Mutating a minibinder against a metal-dependent transcriptional regulator

The surface this binder covers combines helices, short strands and loops, with charged side chains scattered among small nonpolar patches. It belongs to a metal-dependent transcriptional regulator from Eubacteriales.

The target sequence: MKTNESAENYLETILILSKRNPVVRSVDIAAELGFKKSSVSVAMKHLREAEHITVTKEGFIYLTDSGRAIAEMIYERHEFLTSWLVSMGVDKEIASEDACRIEHVISKESFEAIKKNNQNS

The starting binder, 86 residues forming two helices joined by a long loop: ESRKARLERRYRRVMREYGRLFAAYLRLVDGDDDDDDDDDDDDDDDGGGGGVTDEETDRYEESQRPLDAEFAEIQREYQALLEALQ

Backbone model:
């Protein structure tokens, strides 16, 4: 995760948290990612300005259709890459961490090629 | 007073408190970078970083904890009401 603590990482995290919590706020995201709370608040401002999320007056964060599409794409990549690495013998925690590193930087073309080639099993 | 009406009143109070806390915090994060700079930006503009300290963020989080607990309780009671309907 790095220079691109990227909209994608935040959007995926919002999606994941929304499945577990009744509401999502910037402090929940900061706790989940281990980032500074003030940095996450700024990132949420940017995501709102980019129209990938909405923020209610109470500070609750919801994905827009576009934000959800991005989050779901990254989530699908994460699930596939984790399973793929585990099937090759990688420990589950390591596989999940490596999937997180790969899912944001891999091109769509390469991901689809890996997915197609591996699903021949 | 019905159980549903009590839940709705508690919910509105909790939401008002969340809103007051967030509005205060948002002024720190967004900074009313109103006027004092119009440049393209000063660095601190980025981030609310200039206007918000870790202590202020921690205080915001601490202020939310009692509300989080009450909100979770309200949601459990609301689920119980829905189950009682059918």
């Amino acid at each position: 995760m790095k220079t691109n603590e990227s909209a994608e990482n935040y959007l995926e995290t919002i999606l994941i948290l929304s499945k577990r919590n009744p509401v999502v706020r910037s402090v929940d995201i900061a706790a989940e990612l281990g980032f500074k709370k003030s940095s996450v608040s700024v990132a949420m401002k940017h995501l709102r300005e980019a129209e990938h999320i909405t923020v209610t007056k109470e500070g609750f964060i919801y994905l827009t259709d576009s934000g959800r599409a991005i989050a779901e794409m990254i989530y699908e990549r994460h699930e596939f890459l984790t399973s793929w690495l585990v099937s090759m013998g990688v420990d589950k925690e390591i596989a999940s961490e490596d999937a997180c590193r790969i899912e944001h930087v891999i091109s769509k073309e390469s991901f689809e090629a890996i997915k197609k080639n591996n699903q021949n099993s | 007073e019905s159980r549903k009406a009590r839940l709705e009143r508690r919910y509105r109070r909790v939401m008002r408190e969340y809103g007051r806390l967030f509005a205060a915090y948002l002024r720190l994060v967004d900074g009313d970078d109103d006027d004092d700079d119009d440049d393209d930006d000063d660095d601190d503009d980025d981030g609310g970083g200039g206007g918000v300290t870790d202590e202020e963020t921690d205080r915001y989080e601490e202020s939310q904890r009692p509300l989080d607990a009450e909100f979770a309780e309200i949601q459990r009671e609301y689920q119980a009401l829905l189950e009682a309907l059918q």

The binder's first helix lies against target residues S41, V55 and E58 to F60, while its second passes target K37, V27, R25, V23 and P22. Every structure and binding change here is computed, not measured.

Is the T57A variant going to bind the target worse? No, it is predicted to bind far better. Threonine in the second helix rests against target K37, and alanine keeps that contact. Alanine favors a helix and takes less room, so it may let this segment settle more comfortably against the lysine. T57A becomes the working design.

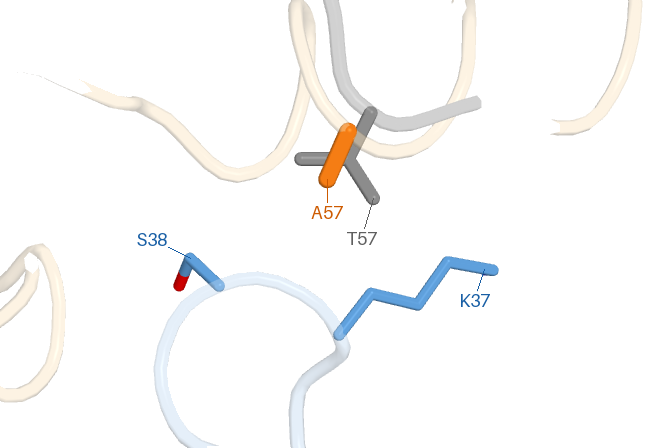
T57A beside target K37 and S38, with the old side chain gray, the new one orange and target residues blue. In every panel, a dashed line is a polar contact in that particular model; a bond that most other predictions lack is treated as absent in the text.

Does E61D compromise recognition of the target? Yes, predicted recognition suffers badly. Binder E61 lies against target V27 and K37 and forms a salt bridge with the lysine. With aspartate, the binder has no reliable placement. The charge is unchanged but the side chain is one carbon shorter, which suggests that reach matters.

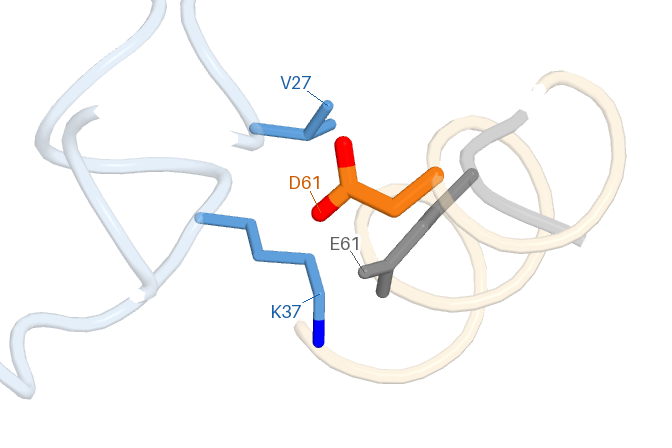
E61D laid onto the earlier pose, with target V27 and K37.

Is this a worse binder after G48H than the working design is? No, modelled binding is about the same. Neither glycine nor histidine at this loop position holds a lasting contact with the target, and the glycine stays.

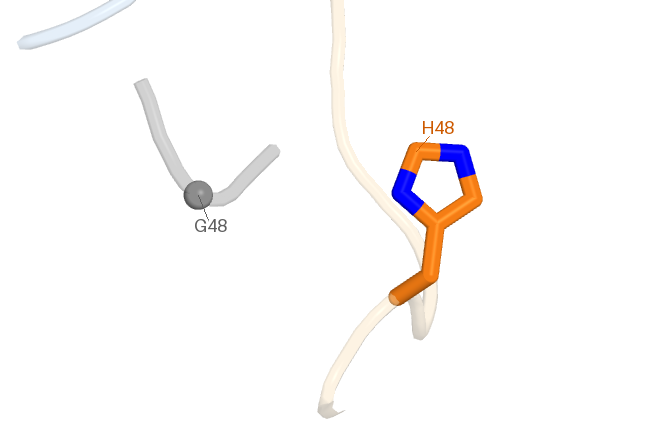
G48H, with the old binder laid onto the new pose and no target residue near enough to draw.

Does F22R+D68E gain or lose affinity? It loses a great deal of predicted affinity. Binder F22 covers target V55, K57, E58 and G59, while binder D68 pairs with target R25. The variant cannot be placed with confidence. Arginine is probably a poor substitute for a ring on that patch, but the longer acid could also contribute.

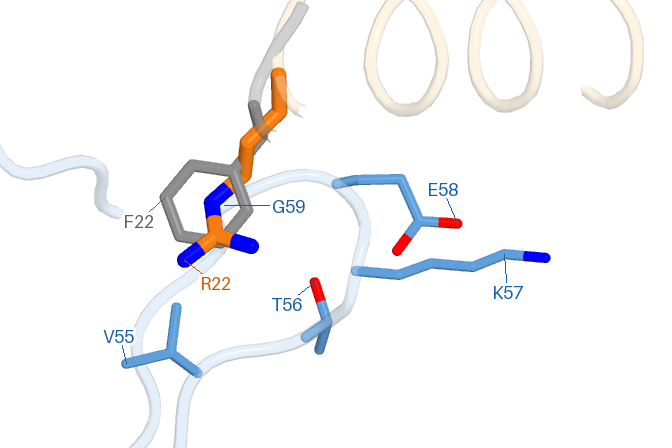
F22R with target V55 through G59.

What is the verdict on V52A+A57S? Detrimental, by prediction. In the binder's loop, V52 leans on target S38, and alanine gives up that contact. Serine at 57 still meets target K37, though it is more polar and less suited to a helix than alanine. Either mutation could be responsible.

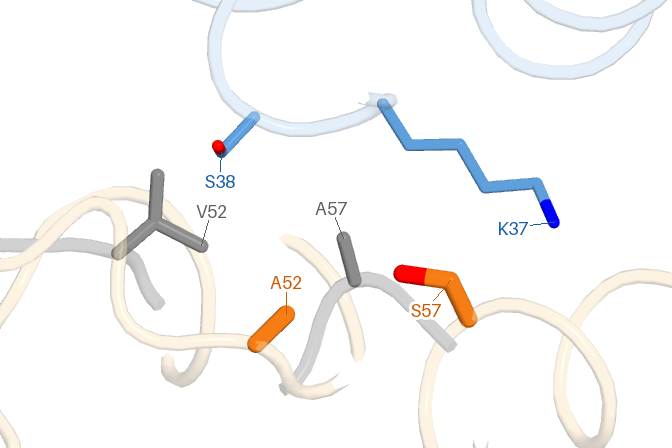
V52A+A57S with target K37 and S38.

Does G19R+Y25N+Q64D retain less affinity than the working design? Yes, it is expected to retain far less. Binder G19 grazes target K57 and E58, while binder Y25 and Q64 hydrogen bond to target S41 and R25, respectively. No dependable arrangement emerges for the variant. Crowding at 19 and lost reach at 25 or 64 are all plausible causes.

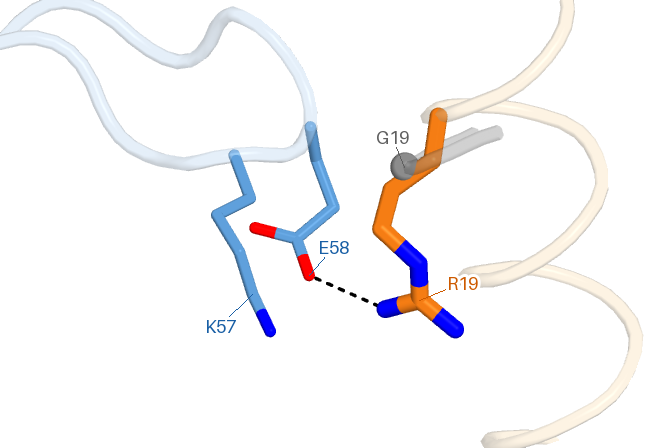
G19R with target K57 and E58.

Will Y18W+V29W bind the target worse? Yes, far worse in the model. Tryptophan at 18 keeps the tyrosine's contacts with target E58 and F60, while at 29 it keeps target S41 but loses K45. Elsewhere, binder V52, F71 and Q75 come away from target S38, V23 and P22. Such scattered losses suggest that the added bulk disturbs how the whole binder sits.

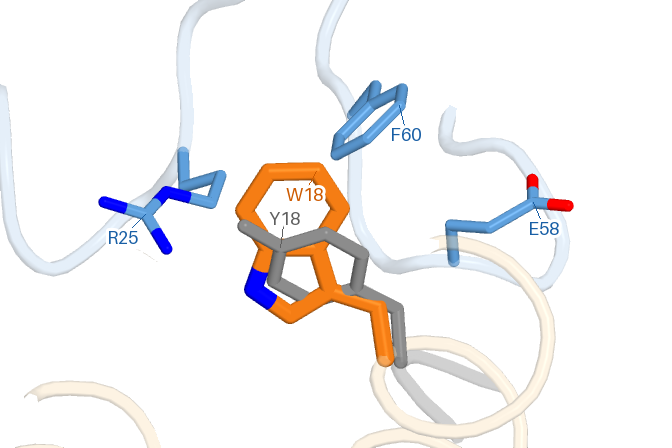
Y18W with target R25, E58 and F60.

Does F22W+G49A+A57V compromise recognition? Yes, computed recognition is weaker. Tryptophan covers the same target residues as phenylalanine, alanine at 49 newly brushes target V42, and valine still meets target K37. The contacts do not explain the loss, though valine restores a branched shape like that of the original threonine.

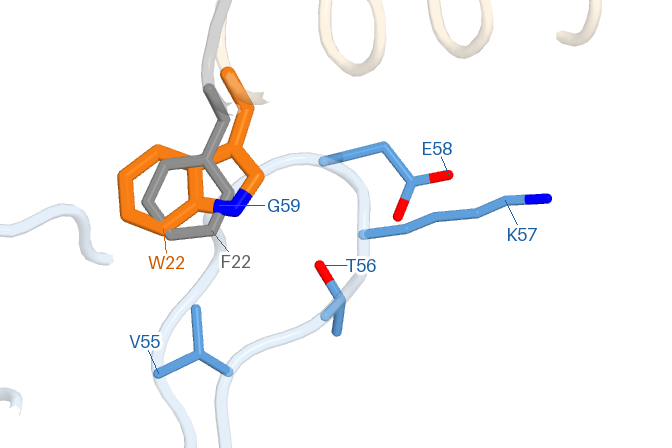
F22W with target V55 through G59.

Is this a worse binder after M15A+G19N? Yes, predicted binding is much worse. Binder M15 lies against target E58 and F60, with binder G19 skimming target K57 and E58, and the variant finds no convincing fit. Alanine removes most of a nonpolar side chain while asparagine adds polar bulk one turn away, and either might unsettle the helix.

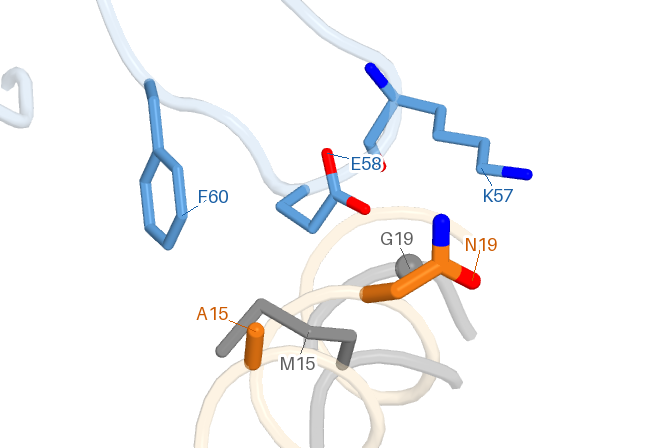
M15A+G19N with target K57, E58 and F60.

Does Q64Y gain or lose affinity relative to the working design? Its computed affinity drops sharply. Glutamine hydrogen bonds to target R25, whereas tyrosine only rests against it. The binder shifts, its V52 leaves target S38, and its D58 and E61 lose their salt bridges to target K37. The ring seems to be accommodated at the expense of contacts farther along the helix.

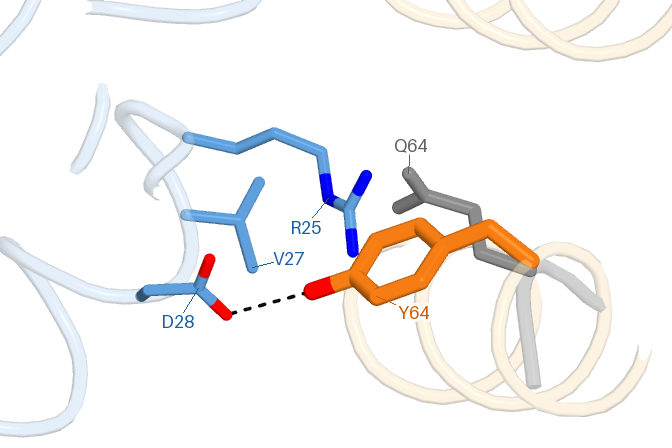
Q64Y with target R25, V27 and D28, the old binder laid onto the new pose.

Does G48A retain less affinity? No, predicted affinity is about equal. Alanine, like glycine and histidine, forms no persistent contact from here, so this part of the loop appears tolerant. The working design still carries only T57A.

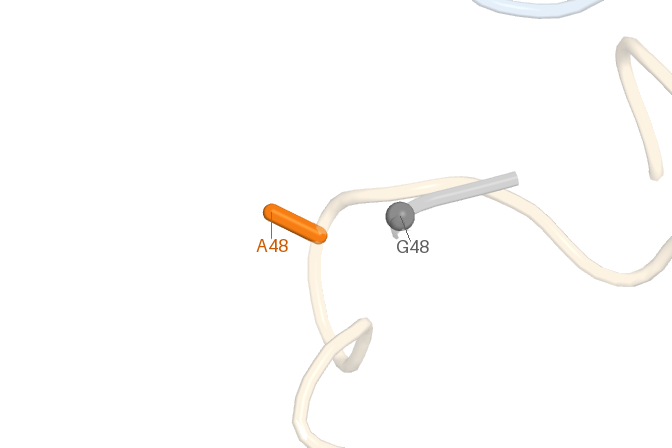
G48A, with the old binder laid onto the new pose and no target residue within drawing range.

Is D45Y+E61F+Q64D going to bind worse? Yes, the prediction is far worse. Position 45 has no steady partner before or after. Phenylalanine at 61 still touches target V27 and K37 but cannot form the salt bridge, while aspartate at 64 turns a hydrogen bond with target R25 into a salt bridge. The binder moves, and its V29 and Q75 leave target S41 and P22. Given E61D, losing the glutamate is a likely cause, though it is not isolated here.

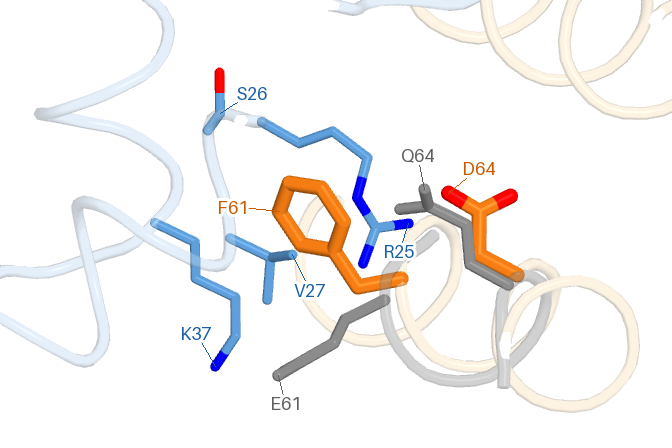
E61F+Q64D with target R25, S26, V27 and K37.

Does F71R compromise recognition? No, modelled recognition is essentially unaffected. Phenylalanine lies against target V23, whereas arginine brings a positive charge near target R25, and binder Q75 loses target P22. These changes look unfavorable and do not account for the even result, so perhaps this edge contributes little. F71 is kept.

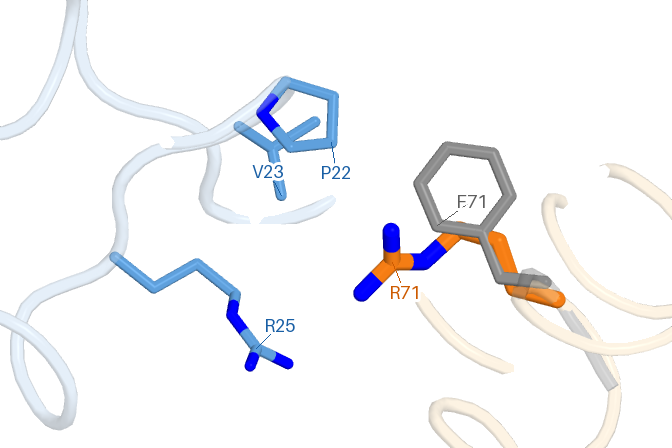
F71R with target P22, V23 and R25.

Is this a worse binder after Y25T+D54N? Yes, it is expected to bind much worse. Binder Y25 rests on target S41 and hydrogen bonds to it, and binder D54 hydrogen bonds to target S38. The variant's placement is uncertain. Threonine lacks tyrosine's reach and asparagine lacks aspartate's charge, so either link to these serines may fail.

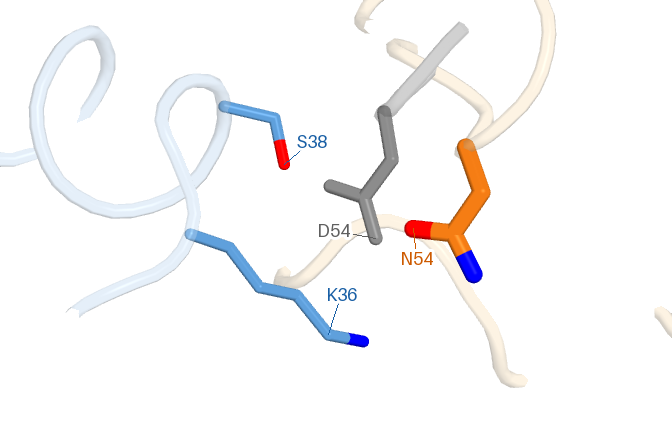
D54N with target K36 and S38.

Does L26Q+L28Y gain or lose affinity? It gains predicted affinity. Neither leucine has a lasting target contact. Glutamine at 26 just reaches target R48, while tyrosine at 28 still has no partner. A polar group may suit the arginine's surroundings, but so light a touch explains little, and neither mutation can claim the gain alone. Both join T57A in the working design.

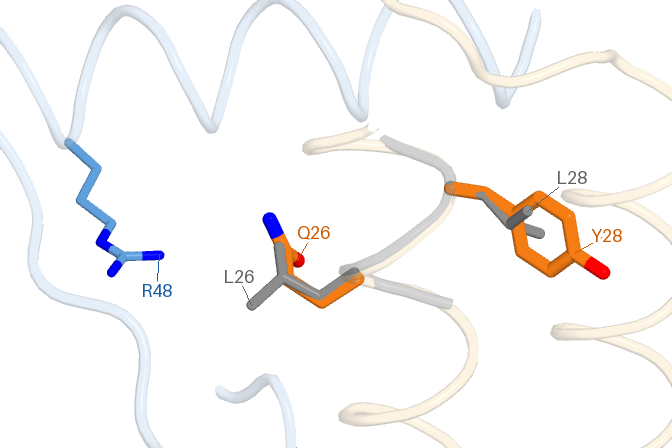
L26Q+L28Y with target R48.

Does G19A+D30E+Q64L retain less affinity than this working design? No, it is predicted to hold more. Alanine at 19 settles against target K57 and E58, which glycine only skims. Aspartate at 30 grazes target K45, whereas the longer glutamate forms a salt bridge with target R48. Leucine at 64 gives up the hydrogen bond to target R25, lightly touching it and V27, and binder V29 loses target K45. The new contacts plausibly outweigh these losses, and all three mutations are carried forward.

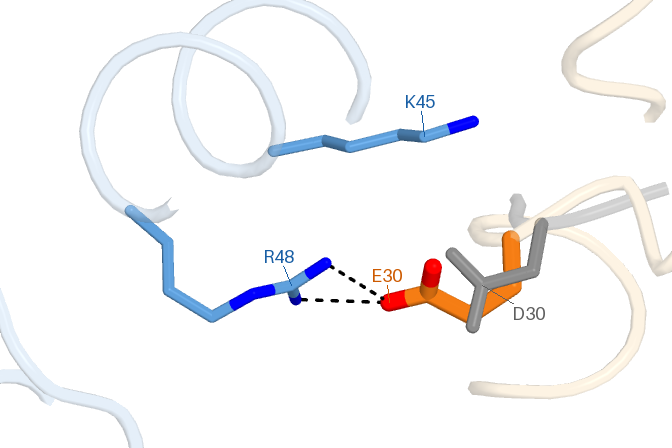
D30E with target K45 and R48.

The best design overall is G19A+L26Q+L28Y+D30E+T57A+Q64L. It has a confidently modelled interface and is predicted to bind far better than the start.

Its sequence: ESRKARLERRYRRVMREYARLFAAYQRYVEGDDDDDDDDDDDDDDDGGGGGVTDEEADRYEESLRPLDAEFAEIQREYQALLEALQ

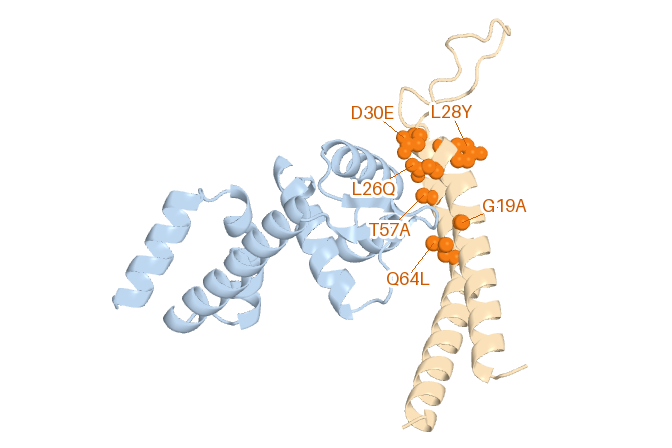
The whole final complex, with the target pale blue, the binder pale orange and side chains that differ from the start as orange spheres.

So what does this target want from a binder? Around target K37, the predictions favor a small alanine at binder position 57 and the full reach of glutamate at 61, each supported by a single mutation. The best design also keeps binder D58 paired with target K37, binder D68 paired with target R25, and binder V52 and D54 against target S38.

Along the first helix, where the evidence comes from combined mutations, the predictions favor M15, Y18, a small residue at 19 and F22 covering the target's V55 to F60 stretch. They also favor binder Y25 and a compact V29 at target S41, with polar Q26 and acidic E30 facing target R48.

The predictions disfavor shortening binder E61 or putting tyrosine at 64, although leucine there is accepted in combination. Designs that trim M15, Y25 or V52, or bring tryptophan into the interface, also fare worse, while the changes tried at 48 and 71 make little predicted difference.